# Editing an antibody Fv against a bacterial Dabb family protein

The target is a bacterial Dabb family protein: MAIRHVFLWNVTPDADPVFVLNRLNELPDTIPGALSWTSGAHQGEEGNSGALWQYALVADYPSMEALEAYSDHPFHQQVVEELLPFFADRAVCDFALGEAEASN

The starting Fv, numbered sequentially along each chain: VH: EVQLVESGGGLVQPGGSLRLSCAASGFSIKIVDIHWVRQAPGKGLEWVGWIEGYRGDTDYADSVKGRFTISADTSKNTAYLQMNSLRAEDTAVYYCARTSFVSPAPYYWGQGTLVTVSS VL: DIQMTQSPSSLSASVGDRVTITCRASQDIGNSLAWYQQKPGKAPKLLIYSALYRPSGVPSRFSGSGSGTDFTLTISSLQPEDFATYYCQQDYDSTYTFGQGTKVEIK

Here is the predicted structure of the unmutated complex.
């Protein structure tokens, strides 16, 4: 069953947000297995009931096993360790795709 | 290869203190969470507390709050459990464990170290 | 704290039997539940995370099901190496509460 990986983040005030986004986008270039990978900056006006989430990344994987392999990859661990100082906050939501969602 | 090795267990009198170490190899503790879990002889598992590796945020079970402190030294890739005001009820094997990247559940476990609190 | 109640506290079964262990949470925890196996003298081993998923290397005879408050671990065909104590654990909030355990004996 396919898994949609959603990663949201805010950067620290002195971080270069373009560097962070570009570094994260290197992950699918080096680590195989993603069915799709999309990222970008917040554009909307709705949904700000608390802290605004500045950026999002959405990636689909064919299974939880595939997502685990991606997450355990040495390059993923390297990028996470490098970027940790630049994250002011972050959140993750991984959920299973149904047939209707997979047909999007 | 991911490994965690606990050390520092032993015999201590009630009211005493003991510091346990959790030496990690094969990963950086900065990028995961480290849990402490204990098991009294013949009993079930009891969660003790947790530290987030990068920021050092911690939380504790009510049974140990105010007496136990979890810390980490990232330069030594080691987490610690400082146990103060020890009681007989704290007698247990103490495990450290780290999370995976896909779940908050403790995933990789050490072999444990025995703490005996007895007069 | 979120209380986790396992049933049964112990059971005996034969090699090849289907075994079912249940875990009930005192509140809705979504899918935030893990199952562990522990053999005597060994550290616990994660069998199931997020209620449903097996880590790499866990045999396919182990499966998890349920969501919300009621969860089940199933061993589809019990093997001699499966005698152990099994624990559930919630990871919904920061108290990470374990169930009291279920001892499985093979006869």
């Amino acid at each position: 069953m396919a898994i949609r990986h959603v990663f949201l983040w805010n950067v620290t005030p002195d971080a270069d947000p373009v560097f962070v986004l570009n570094r994260l986008n290197e992950l699918p270039d080096t680590i195989p297995g993603a069915l799709s990978w999309t990222s970008g900056a917040h554009q909307g006006e709705e949904g700000n009931s608390g802290a605004l989430w500045q950026y999002a990344l959405v990636a689909d994987y064919p299974s939880m096993e595939a997502l685990e392999a991606y997450s355990d990859h040495p390059f993923h661990q390297q990028v996470v360790e490098e970027l940790l100082p630049f994250f002011a906050d972050r959140a993750v939501c991984d959920f299973a795709l149904g047939e209707a969602e997979a047909s999007n | 290869e991911v490994q965690l090795v606990e050390s520092g267990g032993g015999l201590v009198q009630p009211g005493g203190s003991l510091r346990l170490s959790c030496a990690a190899s094969g990963f950086s503790i900065k990028i995961v969470d480290i849990h402490w879990v204990r098991q009294a002889p013949g009993k079930g598992l009891e969660w003790v507390g947790w530290i987030e590796g990068y920021r050092g945020d911690t939380d504790y079970a009510d049974s140990v709050k105010g007496r136990f402190t979890i810390s980490a030294d990232t330069s030594k890739n080691t987490a610690y459990l400082q146990m103060n005001s020890l009681r007989a009820e704290d007698t247990a094997v103490y495990y450290c464990a780290r999370t995976s990247f896909v779940s908050p559940a403790p995933y990789y476990w050490g072999q444990g170290t025995l703490v005996t609190v007895s007069s | 704290d979120i209380q986790m109640t396992q049933s049964p506290s112990s059971l005996s079964a034969s090699v090849g039997d289907r075994v079912t262990i249940t875990c009930r949470a005192s509140q809705d925890i979504g899918n935030s539940l893990a199952w562990y196996q522990q053999k005597p003298g060994k550290a616990p081993k994660l069998l199931i995370y997020s209620a449903l998923y097996r880590p790499s290397g866990v045999p396919s005879r182990f499966s998890g099901s349920g969501s919300g408050t009621d969860f089940t671990l199933t061993i589809s065909s019990l093997q001699p190496e499966d005698f152990a104590t099994y624990y559930c654990q919630q990871d919904y909030d920061s108290t990470y509460t374990f169930g009291q355990g279920t001892k499985v004996e093979i006869k």

All structures and outcomes here are computed predictions, and none has been measured.

## Candidate 1: heavy-chain F101H, light-chain Y49M

With heavy-chain F101H and light-chain Y49M, predicted binding is far weaker than for the starting design, which remains the template, meaning the best design so far.

Heavy-chain F101 in CDR-H3 rests against target S71, D72 and Q77. Light-chain Y49, a framework residue, contacts target M64 and hydrogen-bonds to target E68. The candidate cannot be placed reliably on the target, so its contacts are unknown, but losing either large ring could be costly.

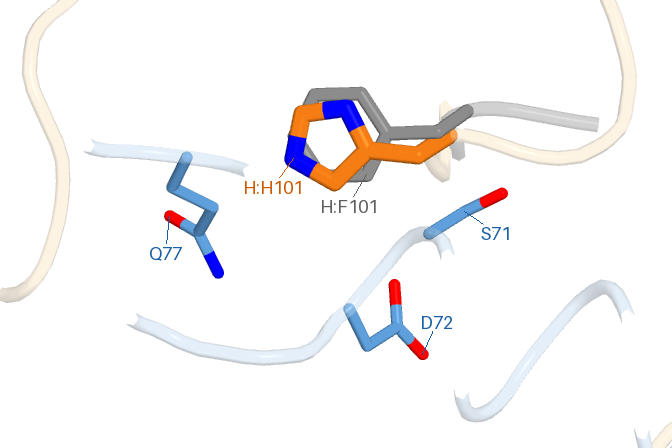
Heavy-chain F101H overlaid on the template's pose, with the old side chain gray, the new one orange, and target S71, D72 and Q77 blue. Dashes in these pictures mark polar contacts in a single prediction; the text goes by what most predictions agree on, which may be fewer bonds.

## Candidate 2: heavy-chain I31S, light-chain Y49H

Pairing heavy-chain I31S with light-chain Y49H makes predicted affinity fall sharply.

Heavy-chain I31 in CDR-H1 sits against Q77, V80 and E81 of a target helix. Serine offers much less nonpolar surface, and histidine may not reproduce the light-chain tyrosine's bond to target E68. No dependable bound model emerges to test either idea.

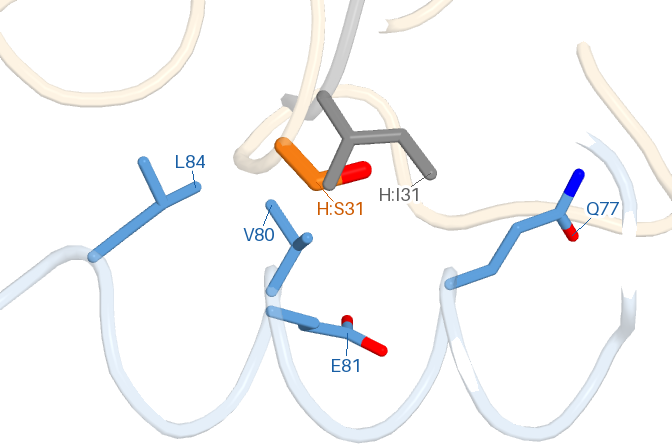
Heavy-chain I31S beside target Q77, V80, E81 and L84.

## Candidate 3: heavy-chain K30Y/Y54F

The predicted effect of heavy-chain K30Y/Y54F is positive, and this candidate becomes the template.

In CDR-H1, heavy-chain Y30 gives up lysine's salt bridge to target E81 but still touches that residue and reaches target L84. In CDR-H2, heavy-chain F54 keeps tyrosine's contacts with target L84 and P85, while neighboring heavy-chain R55 loses a hydrogen bond to the backbone of target A88. Better coverage of a nonpolar patch plausibly outweighs the polar losses, though neither edit can be credited alone.

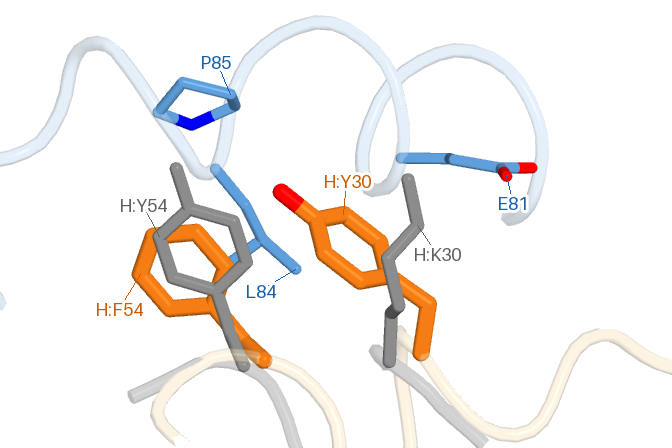
Heavy-chain K30Y/Y54F with target E81, L84 and P85.

## Candidate 4: heavy-chain I31V, light-chain Y53R/P55Y

Heavy-chain I31V with light-chain Y53R/P55Y is computed to be highly unfavorable.

In the template, heavy-chain I31 now also touches target L84, and valine shortens it by a carbon. In CDR-L2, light-chain Y53 lies against target M64, while light-chain P55 grazes target E68. Added charge or bulk there may be disruptive, but the candidate's position is too uncertain to tell.

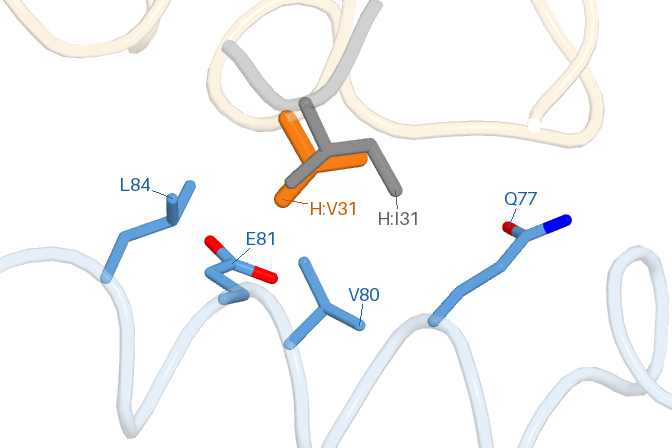
Heavy-chain I31V facing target Q77, V80, E81 and L84.

## Candidate 5: heavy-chain I31W/Y107F, light-chain S56T

The modelled interface deteriorates severely with heavy-chain I31W/Y107F and light-chain S56T.

Heavy-chain Y107 in CDR-H3 only brushes target E68, as light-chain S56 in CDR-L2 does target E65 and E68. The more central heavy-chain I31 is therefore the natural suspect, since tryptophan may crowd the target helix. With no trustworthy complex, that remains an inference.

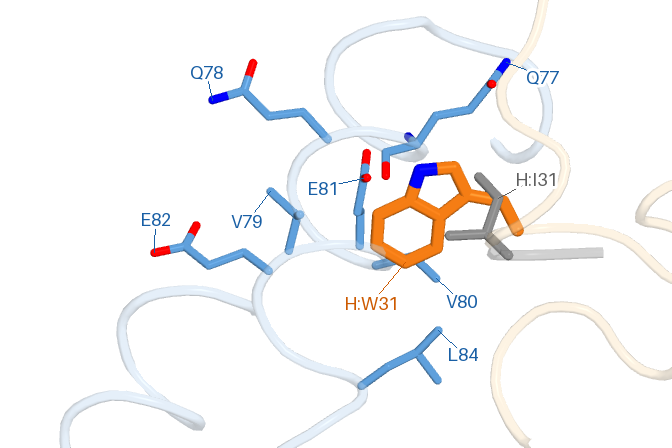
Heavy-chain I31W overlaid on the template's pose, near target Q77 through E82 and L84.

## Candidate 6: heavy-chain I31N

Heavy-chain I31N alone makes predicted binding much weaker.

Asparagine is roughly isoleucine's size but polar, so it probably suits target V80 and L84 poorly, and no reliable binding position remains. The earlier serine, valine and tryptophan candidates suggest that shape matters too, although each carries other edits.

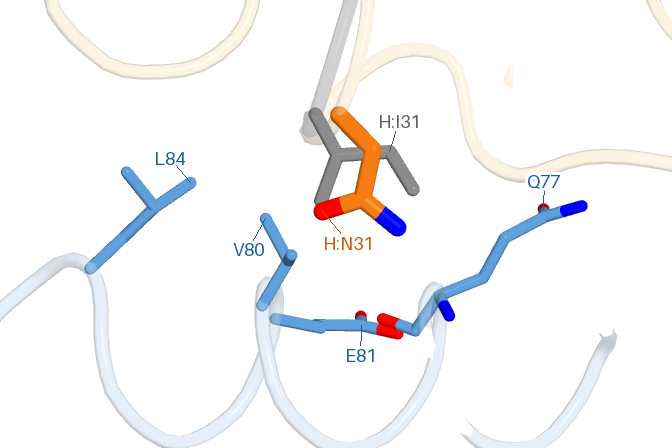
Heavy-chain I31N overlaid on the template's pose, with target Q77, V80, E81 and L84.

## Candidate 7: heavy-chain S28R

Heavy-chain S28R leaves predicted affinity essentially unchanged, so the template stands.

This CDR-H1 serine hardly reaches target E81, whereas arginine lies against it and forms a salt bridge. Such a bridge may only just repay the cost of shedding water and restraining a flexible side chain.

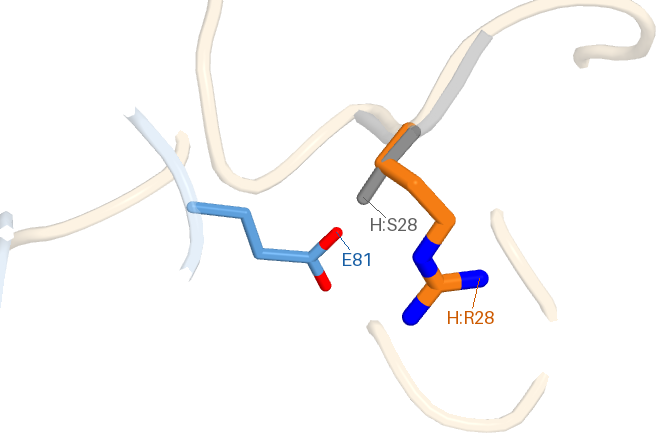
Heavy-chain S28R next to target E81.

## Candidate 8: heavy-chain V32F

With heavy-chain V32F, the modelled interface improves, and the edit joins the template.

Valine at this CDR-H1 position makes no lasting target contact, but phenylalanine reaches target Q77. Meanwhile, heavy-chain F101 trades target Q77 for target H76 and V80. The new ring seems to fill a gap and help another ring settle, so one edit can matter beyond its own contacts.

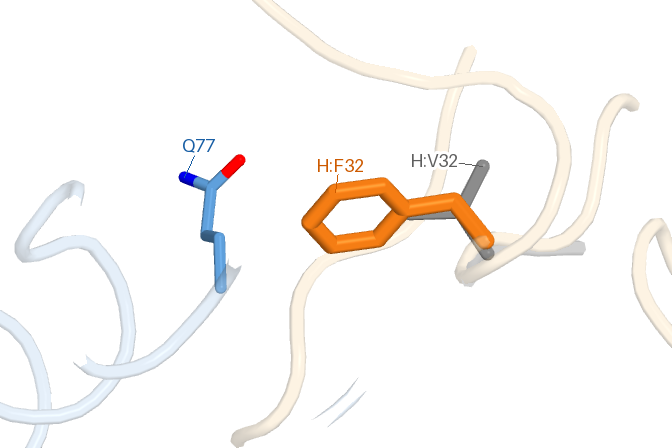
Heavy-chain V32F beside target Q77.

## Candidate 9: heavy-chain S28A/Y108R, light-chain Y53R

For heavy-chain S28A/Y108R plus light-chain Y53R, the predicted effect is strongly negative.

Heavy-chain S28 and Y108, the latter in CDR-H3, merely skim target E81 and D72, respectively. Light-chain Y53 has a firmer contact, with target M64. Its replacement is a plausible cause, shared with candidate 4, but the edit is not isolated and the new complex is unresolved.

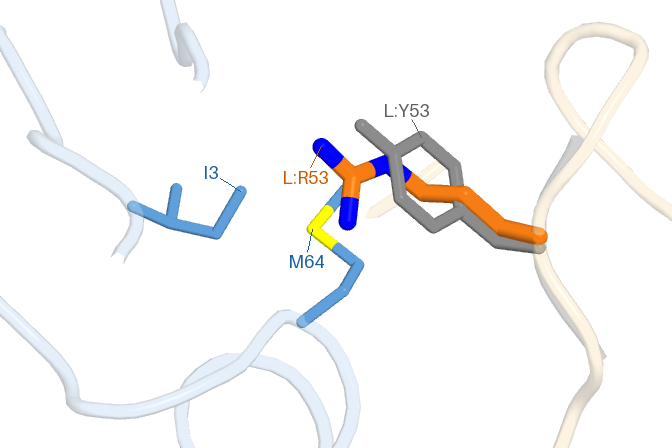
Light-chain Y53R overlaid on the template's pose, near target I3 and M64.

## Candidate 10: heavy-chain F32Y, light-chain Y53E

Predicted affinity falls steeply with heavy-chain F32Y and light-chain Y53E.

The contacts do not explain this. Heavy-chain Y32 keeps target Q77 and adds a hydrogen bond to it, light-chain E53 still touches target M64, and heavy-chain V102 gains contact with that methionine. Perhaps glutamate is unwelcome near nonpolar target M64 and acidic target E68, or the new hydroxyl is costly to bury.

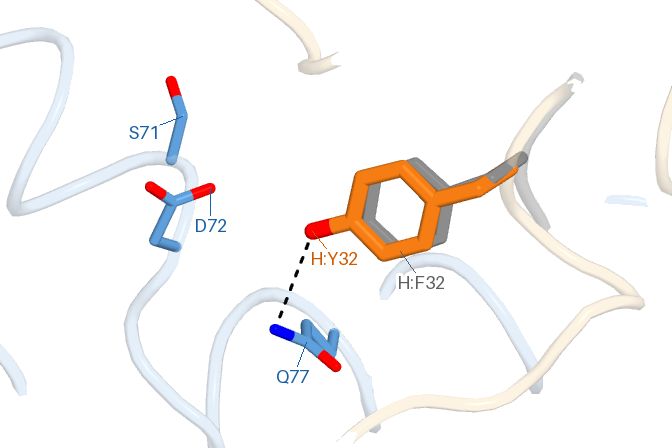
Heavy-chain F32Y with target S71, D72 and Q77.

## Candidate 11: heavy-chain F32V/F101M

Heavy-chain F32V/F101M is computed to be very unfavorable.

Returning heavy-chain position 32 to valine removes its contact with target Q77. Heavy-chain M101 retains target S71 but loses target H76 and V80. Both losses fit the idea that broad, rigid rings cover this surface well.

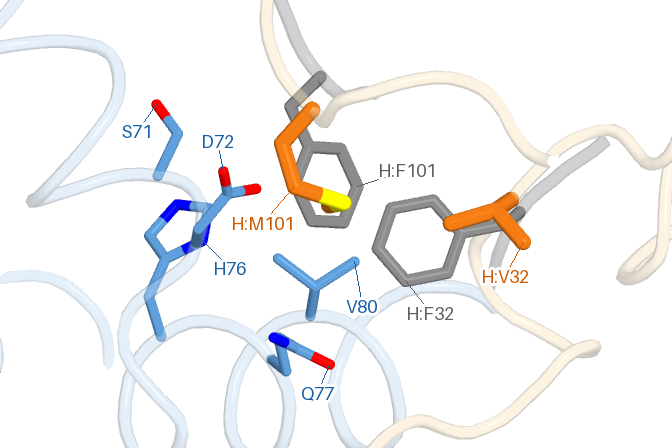
Heavy-chain F32V/F101M among target S71, D72, H76, Q77 and V80.

## Candidate 12: heavy-chain S28R, light-chain L52I/P55G

Combining heavy-chain S28R with light-chain L52I/P55G makes predicted binding stronger, and all three edits enter the template.

Heavy-chain R28 again turns a faint contact with target E81 into a salt bridge. In CDR-L2, light-chain position 52 has no persistent target contact before or after, and light-chain G55 loses proline's slight touch on target E68. Because heavy-chain S28R alone is neutral on an earlier template, the bridge is an incomplete explanation. The light-chain edits may help their loop adjust, but the contacts do not show this.

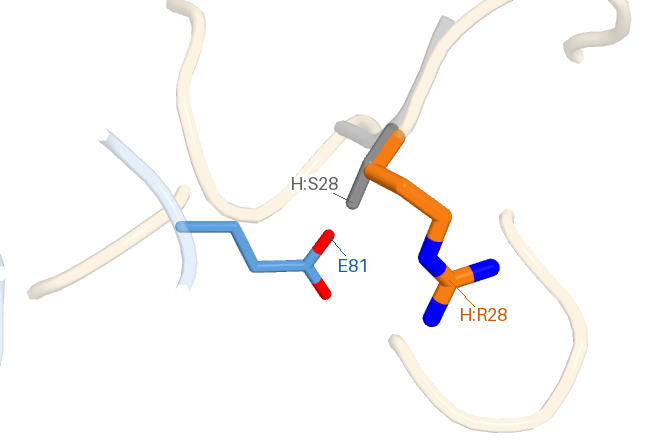
Heavy-chain S28R facing target E81.

## Candidate 13: heavy-chain F54R, light-chain Y49H/Y53D

Under heavy-chain F54R and light-chain Y49H/Y53D, the modelled interface deteriorates greatly.

The template's rings cover target L84 and P85 on the heavy-chain side, and target M64 and E68 on the light-chain side. Charged or polar replacements probably suit these largely nonpolar contacts badly, and no convincing bound arrangement is found.

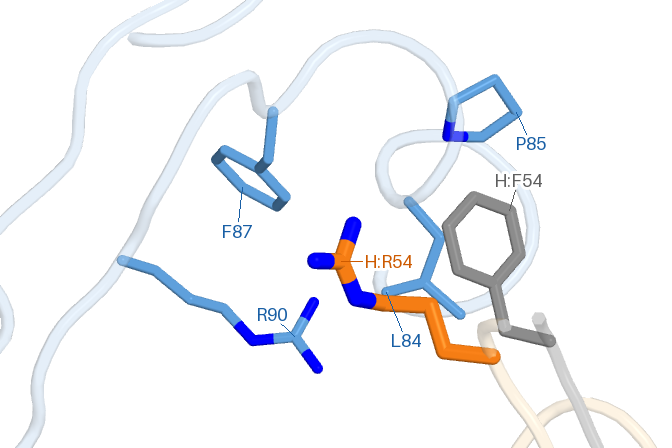
Heavy-chain F54R overlaid on the template's pose, with target L84, P85, F87 and R90.

## Candidate 14: heavy-chain I31M/F32R

Heavy-chain I31M/F32R has a large negative predicted effect.

Flexible methionine replaces the branched isoleucine fitted against target V80 and L84, and arginine replaces the ring on target Q77. Either could spoil the fit of CDR-H1, but the new contacts cannot be assigned.

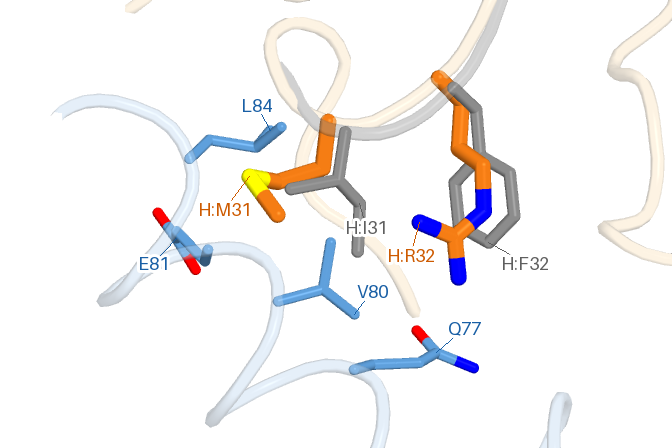
Heavy-chain I31M/F32R overlaid on the template's pose, beside target Q77, V80, E81 and L84.

## Candidate 15: heavy-chain R98I

With heavy-chain R98I, predicted binding is far weaker.

Heavy-chain R98 has only marginal contact with target D72, yet the candidate has no well-defined bound position, so contacts alone do not account for the result. Arginine may support the base of CDR-H3 or complement the target's negative charge from a distance.

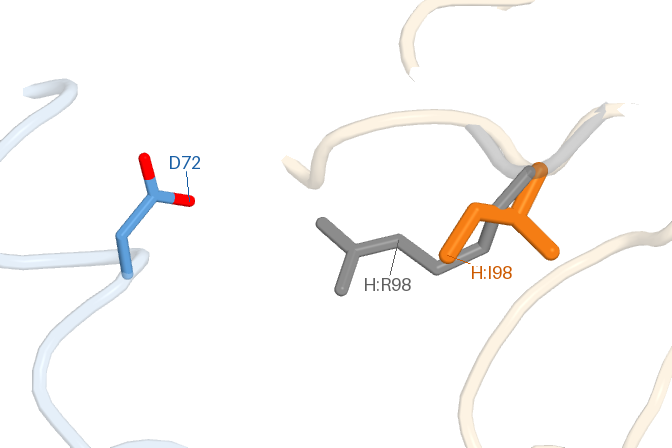
Heavy-chain R98I overlaid on the template's pose, near target D72.

## The final template: heavy-chain S28R/K30Y/V32F/Y54F, light-chain L52I/P55G

Candidate 12 is the best design overall, with a confidently modelled interface and much stronger predicted binding than the start.

Its sequence: VH: EVQLVESGGGLVQPGGSLRLSCAASGFRIYIFDIHWVRQAPGKGLEWVGWIEGFRGDTDYADSVKGRFTISADTSKNTAYLQMNSLRAEDTAVYYCARTSFVSPAPYYWGQGTLVTVSS VL: DIQMTQSPSSLSASVGDRVTITCRASQDIGNSLAWYQQKPGKAPKLLIYSAIYRGSGVPSRFSGSGSGTDFTLTISSLQPEDFATYYCQQDYDSTYTFGQGTKVEIK

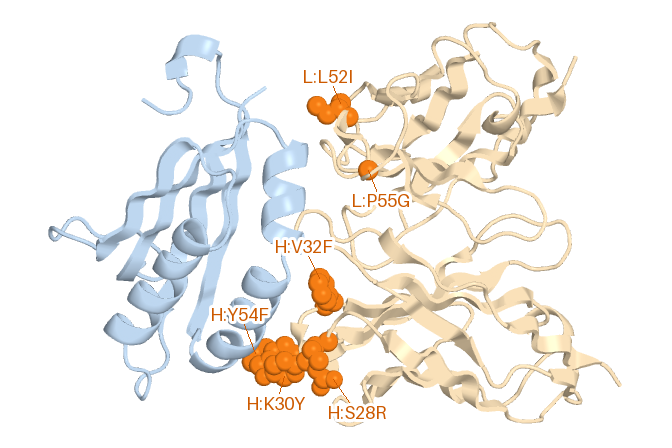
The final complex, with the target pale blue, the binder pale orange, and side chains that differ from the start as orange spheres.

## What this target wants

The predictions favor nonpolar and aromatic side chains against this mostly helical site, despite its many acidic residues. On the heavy chain, they favor isoleucine at 31 against target Q77, V80, E81 and L84, with rings around it: Y30 and F54 near target L84, F32 on target Q77, and F101 on target S71, H76 and V80.

They also favor keeping light-chain Y49 and Y53 over target M64, although neither is edited alone. In the final model, target E68 touches heavy-chain V102 and accepts hydrogen bonds from light-chain Y49 and heavy-chain Y107. Heavy-chain R98 is worth keeping despite its slight contact, whereas heavy-chain R28 shows a predicted gain only together with light-chain L52I/P55G.

The predictions argue against a polar residue at heavy-chain 31 and, less directly, against reshaping that side chain or swapping interface rings for charged or smaller groups. An added salt bridge or hydrogen bond does not by itself guarantee that predicted affinity rises.